Designing a minibinder against a Cys-tRNA deacylase

The target is the Cys-tRNA(Pro)/Cys-tRNA(Cys) deacylase from Bacillales: MMKTNAMRLLEQHQVEYQILTFTYDETDLEAAQAAKEVGLPPSRVFKTLVLNGDKTGIVLASLPADCDLNLKALARASGNKKVELLPVKEIPKVTGYVREGVSPVGMKKNYPFYIDHRVTKEEKVAVSGGKRGVLMMLGSRDLIKITNAVLADLCHTDRTRS

The starting design is a 91-residue minibinder: MTDLQKFEKFKQMLKDAYEEFQEFVEELIKEDLVYSKEDLKEIFDQQLQIVKDLLDLAKAEIKDQGRIEELRKQYEKIREAILKKYREMKQ

Predicted structure:
């Protein structure tokens, strides 16, 4: 299997990971569908979003696939008045990845990275492997350490707890 | 790992990095988005740096100068292919 830059970075730091592959429909690229395809609960698959903050610029956020991002919470955690999703055409320039293939691992620029605190409830979580149809399963502590993640409460609680 | 095992690993890493680049470009074209010359330059500079970093890592880990030179030649072929694609897309 072809290894991505994200995988090579994990290996350089001697971080163990498992590759999970899945088929995807280009019209439905949601992380929750990826979780279903690889046989994981959506709470163990973390989607990574790229946002622009009005004061600090690019901000990354990772959260469980079954949650919606609380933009106000991210703005507060990141020191911004407002954050908004980065337009799709900007993603390759900013991240070096294409949309729905954005890994929190392997970017050349050190953007502020916030991860939902639910990551600490799992021994291992899955994140994008740096291309569509590929996830990497790795230890949650390893993920936090290698990304220098800041833990925050990023999910809308009312929407995910019906 | 032996020096030979490291060499074979880096050969594969460079090959994989070029294949990853090719897939990345295919996805860019499929999105049918218009990039300014400045944006396109930034995008391709990042891709070139990925490949350069792999060569630099190999130089730090491999002892045999002949093996390093083989990897450098592989890197140069990949670099030229990336630059050729950049020129095609820039026009």
């Amino acid at each position: 299997m072809m290894k991505t830059n994200a995988m090579r970075l994990l290996e350089q730091h001697q971080v163990e990971y498992q590759i999970l592959t899945f088929t995807y429909d280009e019209t439905d690229l949601e992380a929750a569908q990826a979780a279903k395809e690889v046989g994981l609960p959506p709470s163990r698959v973390f989607k990574t979003l790229v946002l622009n903050g009005d004061k600090t610029g690019i901000v990354l956020a990772s959260l469980p696939a079954d949650c919606d991002l609380n933009l106000k919470a991210l703005a507060r955690a990141s020191g911004n008045k407002k954050v908004e999703l980065l337009p799709v055409k900007e993603i390759p320039k900013v991240t070096g990845y294409v949309r729905e293939g954005v890994s929190p691992v392997g970017m050349k620029k050190n953007y502020p990275f916030y991860i939902d605190h639910r990551v600490t409830k799992e021994e291992k979580v899955a994140v994008s492997g740096g291309k569509r149809g590929v996830l990497m399963m790795l230890g949650s502590r390893d993920l936090i350490k290698i990304t220098n993640a800041v833990l925050a409460d990023l999910c809308h609680t009312d929407r995910t707890r019906s | 790992m032996t020096d030979l095992q490291k060499f074979e690993k880096f050969k594969q890493m460079l090959k994989d990095a070029y294949e990853e680049f090719q897939e990345f470009v295919e996805e860019l074209i499929k999105e049918d988005l218009v990039y300014s010359k400045e944006d396109l330059k930034e995008i391709f500079d990042q891709q070139l740096q990925i490949v350069k970093d792999l060569l630099d890592l190999a130089k730090a880990e491999i002892k045999d100068q002949g093996r390093i030179e083989e990897l450098r030649k592989q890197y140069e072929k990949i670099r030229e292919a990336i630059l050729k694609k950049y020129r095609e897309m820039k026009q």

The site combines helices and loops of the target. Near the N-terminus, M2 and T4 lead into a helix carrying N5, R8 and Q12. P92, G96, Y97 and V98 form a largely nonpolar patch, while K89, K93, R99, K131 and R132 supply positive charge, and E26 and E90 negative charge. The binder meets this surface with helices 1 and 2 and the loop between them.

All structures here are computed, and effects on binding are estimated from those models rather than measured. Each mutant is made from the running best, initially the starting design, and compared with it.

1. Q: What does I43W, in binder helix 2, do? A: It is predicted to be strongly deleterious. I43 rests against target P92 and K93, and with tryptophan there the binder cannot be placed reliably. The indole is probably too large for the space that isoleucine fills.

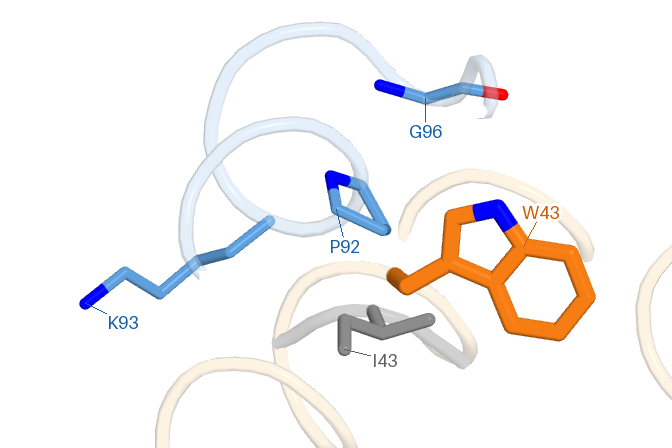
I43W laid onto the earlier pose, with the old side chain in gray, the new one in orange and target P92, K93 and G96 in blue. These views use one predicted model apiece and draw its polar contacts as dashes; the discussion ignores those that don't recur across predictions.

2. Q: How does E20D in helix 1 fare? A: This mutant is expected to be a weaker binder. E20 touches target M2 and T4, hydrogen bonds to the N5 backbone and forms a salt bridge with R8. The mutant's placement is uncertain. Aspartate keeps the charge but is one carbon shorter, so reach probably matters.

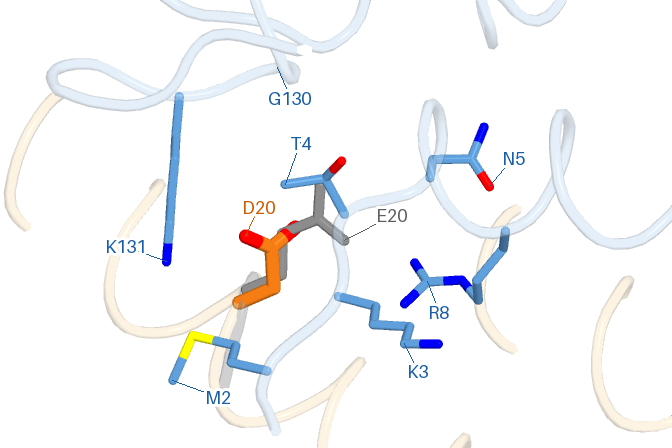
E20D with target M2, T4, N5 and R8.

3. Q: What about D39Q in helix 2? A: The modelled interface deteriorates sharply. D39 sits near the like charge of target E90, but also forms a salt bridge with K93. Neutral glutamine gives no dependable complex, which suggests that the attraction is worth more than the repulsion costs.

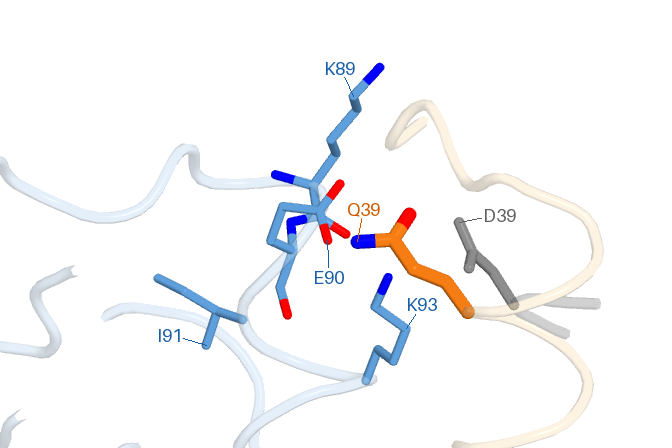
D39Q overlaid on the earlier pose, beside target E90 and K93.

4. Q: What happens with F24Y in helix 1 plus L33P in the following loop? A: The pair is computed to be highly unfavorable. F24 lies against target P92, Y97 and V98, and L33 against V88 and K89, whereas the mutant has no clear docking position. A hydroxyl may suit the nonpolar patch poorly, or proline may distort the loop; the effects cannot be separated.

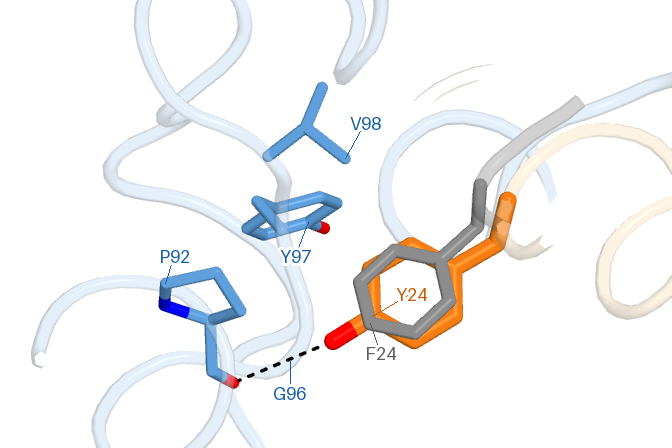
F24Y with target P92, Y97 and V98.

5. Q: And K9N with E20W, both in helix 1? A: A much weaker binder is expected. K9 has no consistent partner on the target, while E20 engages M2, T4, N5 and R8. The mutant's contacts are unresolved. Given E20D, losing the glutamate is the likelier cause, although K9N may contribute.

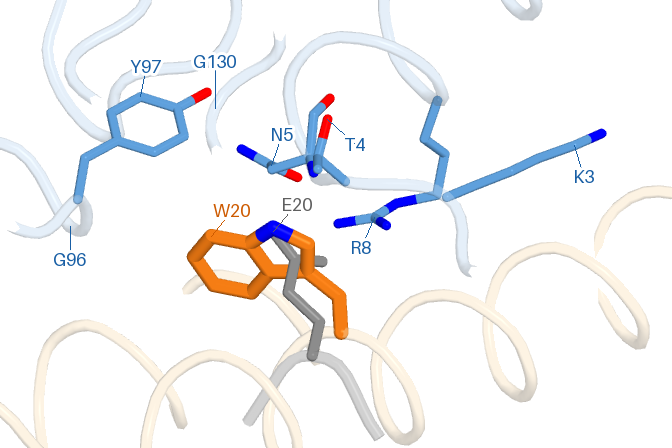
E20W with target T4, N5 and R8.

6. Q: How do D39G and L54R behave together in helix 2? A: They are predicted to be very deleterious. D39 pairs with target K93 and L54 leans on R8; with both replaced, no reliable arrangement emerges. Glycine removes a charge and tends to loosen helices, while arginine could repel R8. Either might account for the loss.

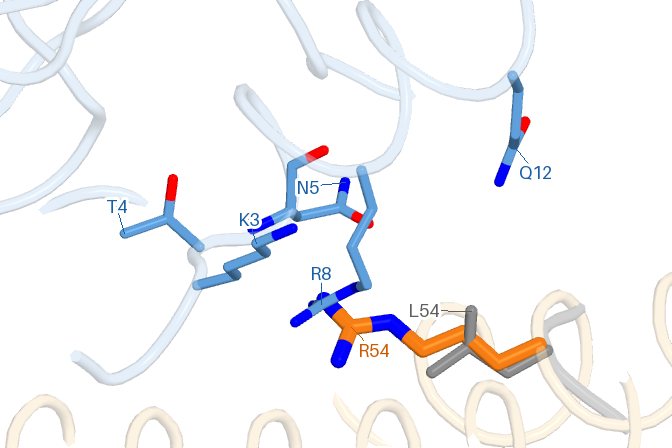
L54R superimposed on the earlier pose, near target R8 and Q12.

7. Q: What comes of A17D in helix 1 with Q47V in helix 2? A: The modelled interface deteriorates greatly. A17 only grazes target R8, and Q47 hydrogen bonds to the G96 backbone. Valine's side chain cannot make that bond, and aspartate may fit poorly in alanine's small space. With the mutant's orientation in doubt, neither can be singled out.

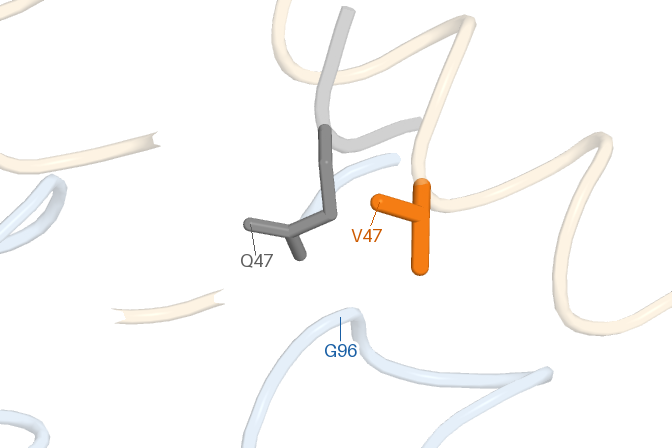
Q47V with target G96.

8. Q: What does A17E do on its own? A: It is computed to be strongly unfavorable. Alanine's light brush with target R8 gives way to a complex too uncertain to read. Although R8 is positive, both mutants with an acid here fare badly, perhaps because there is little room or because binder E20 is one turn away.

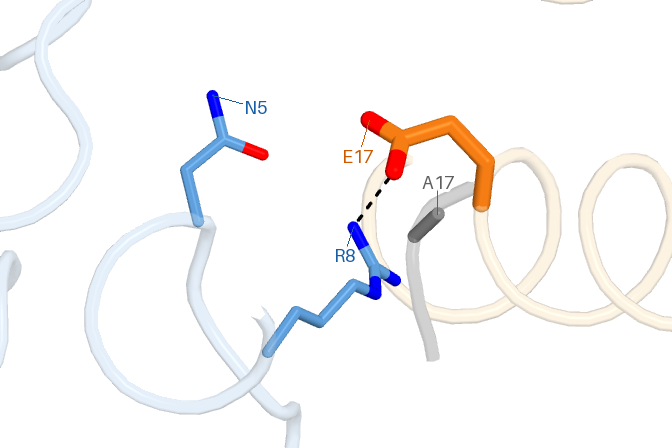
A17E with target N5 and R8.

9. Q: What about K30M and E31G, at the end of helix 1? A: The expected result is a far weaker binder. K30 forms a salt bridge with target E26, and E31 with R99 and R132. Neither replacement is charged, and the mutant finds no convincing fit. Lost charge pairing is a plausible cause, possibly along with fraying at the glycine.

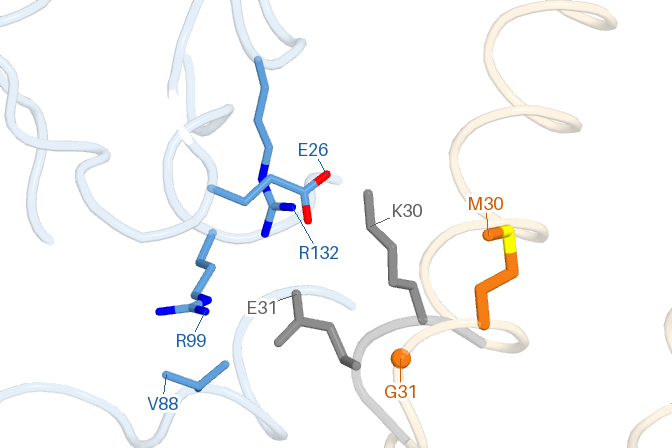
K30M and E31G laid onto the earlier pose, with target E26, R99 and R132.

10. Q: How does D16R in helix 1 turn out? A: The change is predicted to be severely deleterious. D16 sits against target M2, and the arginine mutant cannot be positioned with confidence. That contact alone does not explain the loss, though a long positive side chain may be unwelcome near target K3 and R8.

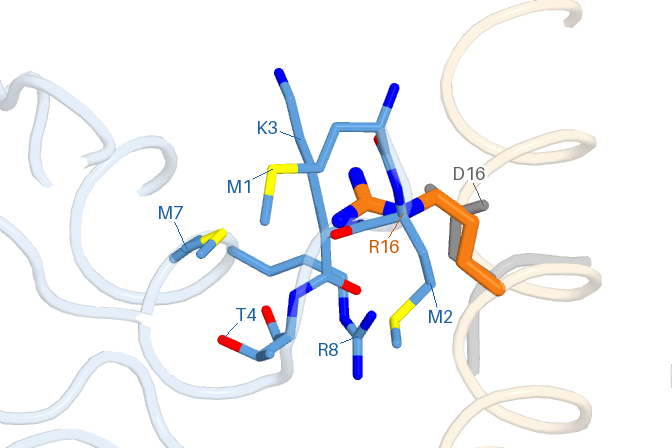
D16R overlaid on the earlier pose, with target M2, K3 and R8.

11. Q: What is the effect of E27W in helix 1? A: It is computed to be very unfavorable. E27 touches target V98 and forms a salt bridge with R132, while lying close to the negative E26. Tryptophan yields no trustworthy binding geometry, possibly because its broad, rigid ring does not fit among these residues.

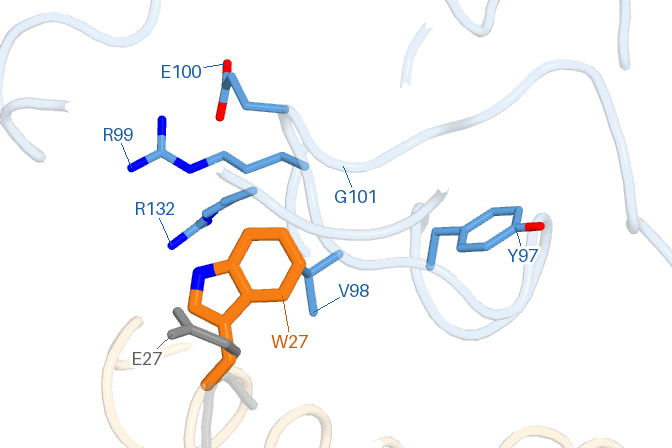
E27W placed on the earlier pose, with target V98, R99 and R132.

12. Q: What does the charge reversal K30E do in helix 1? A: The modelled interface deteriorates. Lysine pairs with target E26, whereas glutamate would bring two acids together. The new contacts are uncertain, but a preference for positive charge here would fit both this mutant and the one containing K30M.

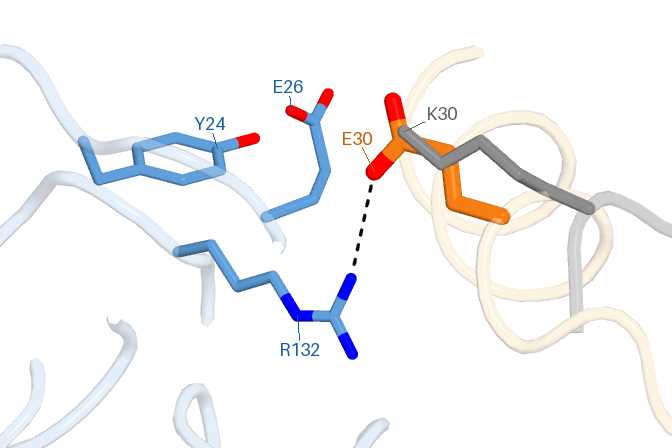
K30E with target Y24, E26 and R132.

13. Q: And E42W in helix 2? A: This mutant is expected to be a much weaker binder, so the starting design remains the running best. E42 lies along target K93, and tryptophan leaves the docking poorly defined. A flexible acid probably suits this positive surface better than a bulky neutral ring.

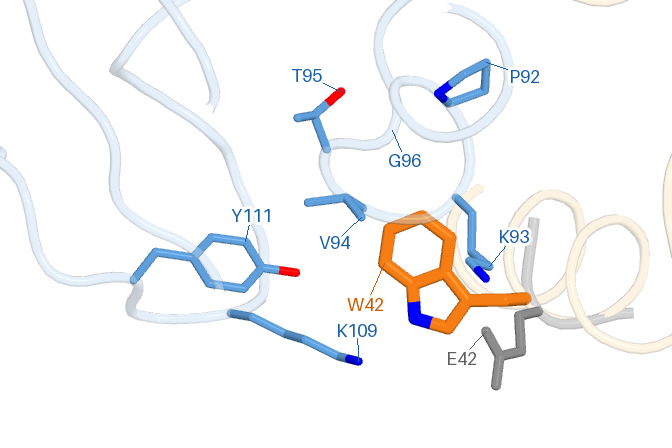
E42W superimposed on the earlier pose, with target P92, K93 and K109.

14. Q: What happens with Q46F in helix 2? A: The modelled interface improves greatly, and this mutant becomes the running best. Q46 touches target K93 and hydrogen bonds to the backbones of K93 and G96; F46 instead lies against G96 and K108. Elsewhere, binder E42 gains a salt bridge with K108, and Q47 loses its bond to G96. A flat ring can cover the backbone exposed at a glycine and the hydrocarbon part of a lysine. That packing, with the new salt bridge, seems to outweigh the lost hydrogen bonds.

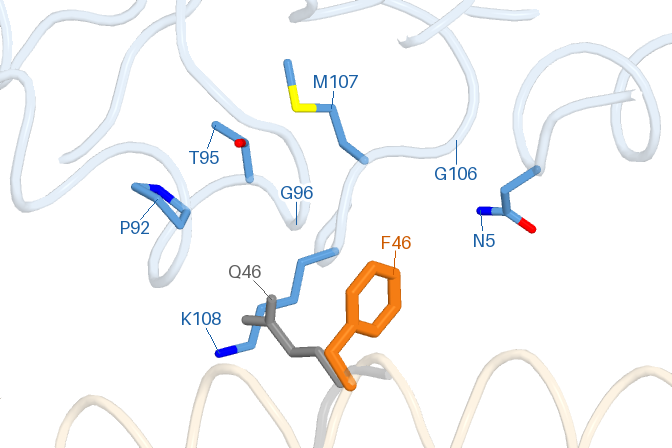
Q46F with target P92, G96 and K108.

15. Q: How does E27I in helix 1 fare? A: It is predicted to be beneficial and joins Q46F in the running best. Isoleucine keeps the contact with target V98, exchanges the R132 salt bridge for packing against that residue, and removes the like charge near E26. Set beside E27W, this suggests that a nonpolar side chain suits the position provided it is compact.

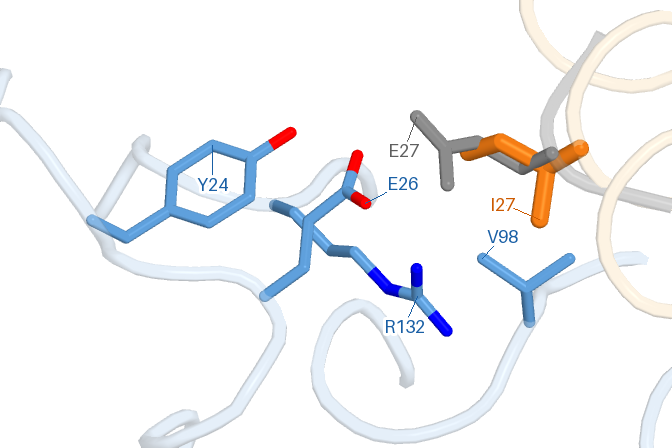
E27I with target E26, V98 and R132.

16. Q: What comes of M13Y in helix 1 with E80A in helix 3? A: The pair is computed to be favorable, and both changes are carried forward. Like methionine, Y13 rests on target R8, but it adds a hydrogen bond to E11. Position 80 has no stable contact with the target before or after. Tyrosine is therefore the likelier contributor, although no mutant isolates it.

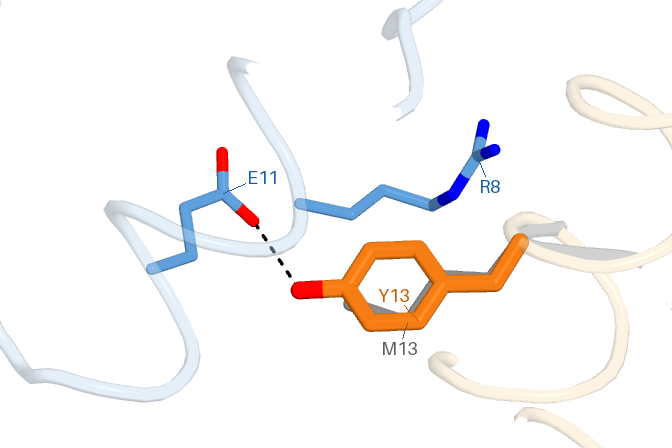
M13Y with target R8 and E11.

17. Q: What does Y13W do in helix 1? A: It is predicted to be roughly neutral, and the running best keeps tyrosine. Tryptophan still lies against target R8 and touches E11, but without the hydrogen bond. Its larger surface may make up for the lost polar contact.

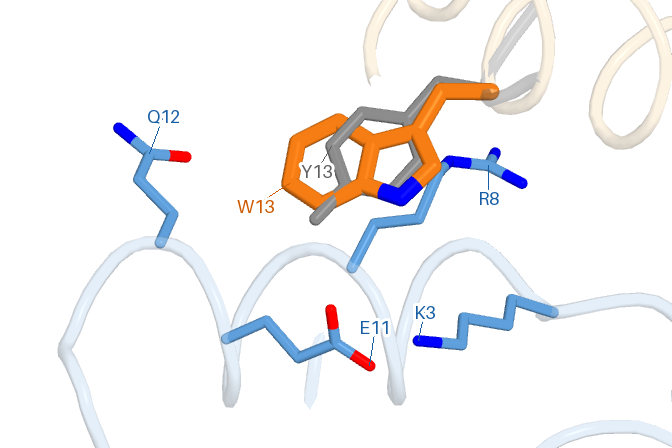
Y13W with target R8, E11 and Q12.

The best design overall carries M13Y, E27I, Q46F and E80A. Its interface is modelled with confidence, and it is expected to be a far stronger binder than the start.

Its sequence is: MTDLQKFEKFKQYLKDAYEEFQEFVEILIKEDLVYSKEDLKEIFDFQLQIVKDLLDLAKAEIKDQGRIEELRKQYEKIRAAILKKYREMKQ

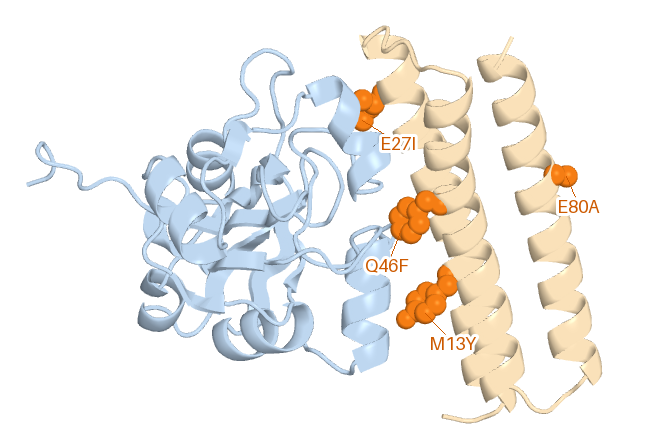
The whole final complex, with the target in pale blue, the binder in pale orange and side chains that differ from the start as orange spheres.

So what does this target want from a binder? The predictions favor well-sized nonpolar side chains along the stretch from target P92 to V98. Binder F24 and L28 meet P92, I43 rests on K93, a compact I27 sits against V98 and R132, and an aromatic F46 covers G96 and K108. On the target's N-terminal helix, binder I50, L54 and L57 touch N5, R8 and Q12, and tyrosine or tryptophan at position 13 serves about equally well against R8 and E11.

Around this packing, the models favor matched charges. The binder presents a full-length glutamate at 20 to target R8, and the acids E31 to R99 and R132, D39 to K93, and E42 to K108. Binder K30 complements target E26, while D16 sits by M2 and the K3 backbone.

The predictions argue against tryptophan at binder positions 27, 42 and 43, an acid at 17, shortening E20, neutralizing D39, and reversing the charge at 16 or 30. F24Y, E31G, L33P, Q47V and L54R also warrant caution, though each appears only alongside another change.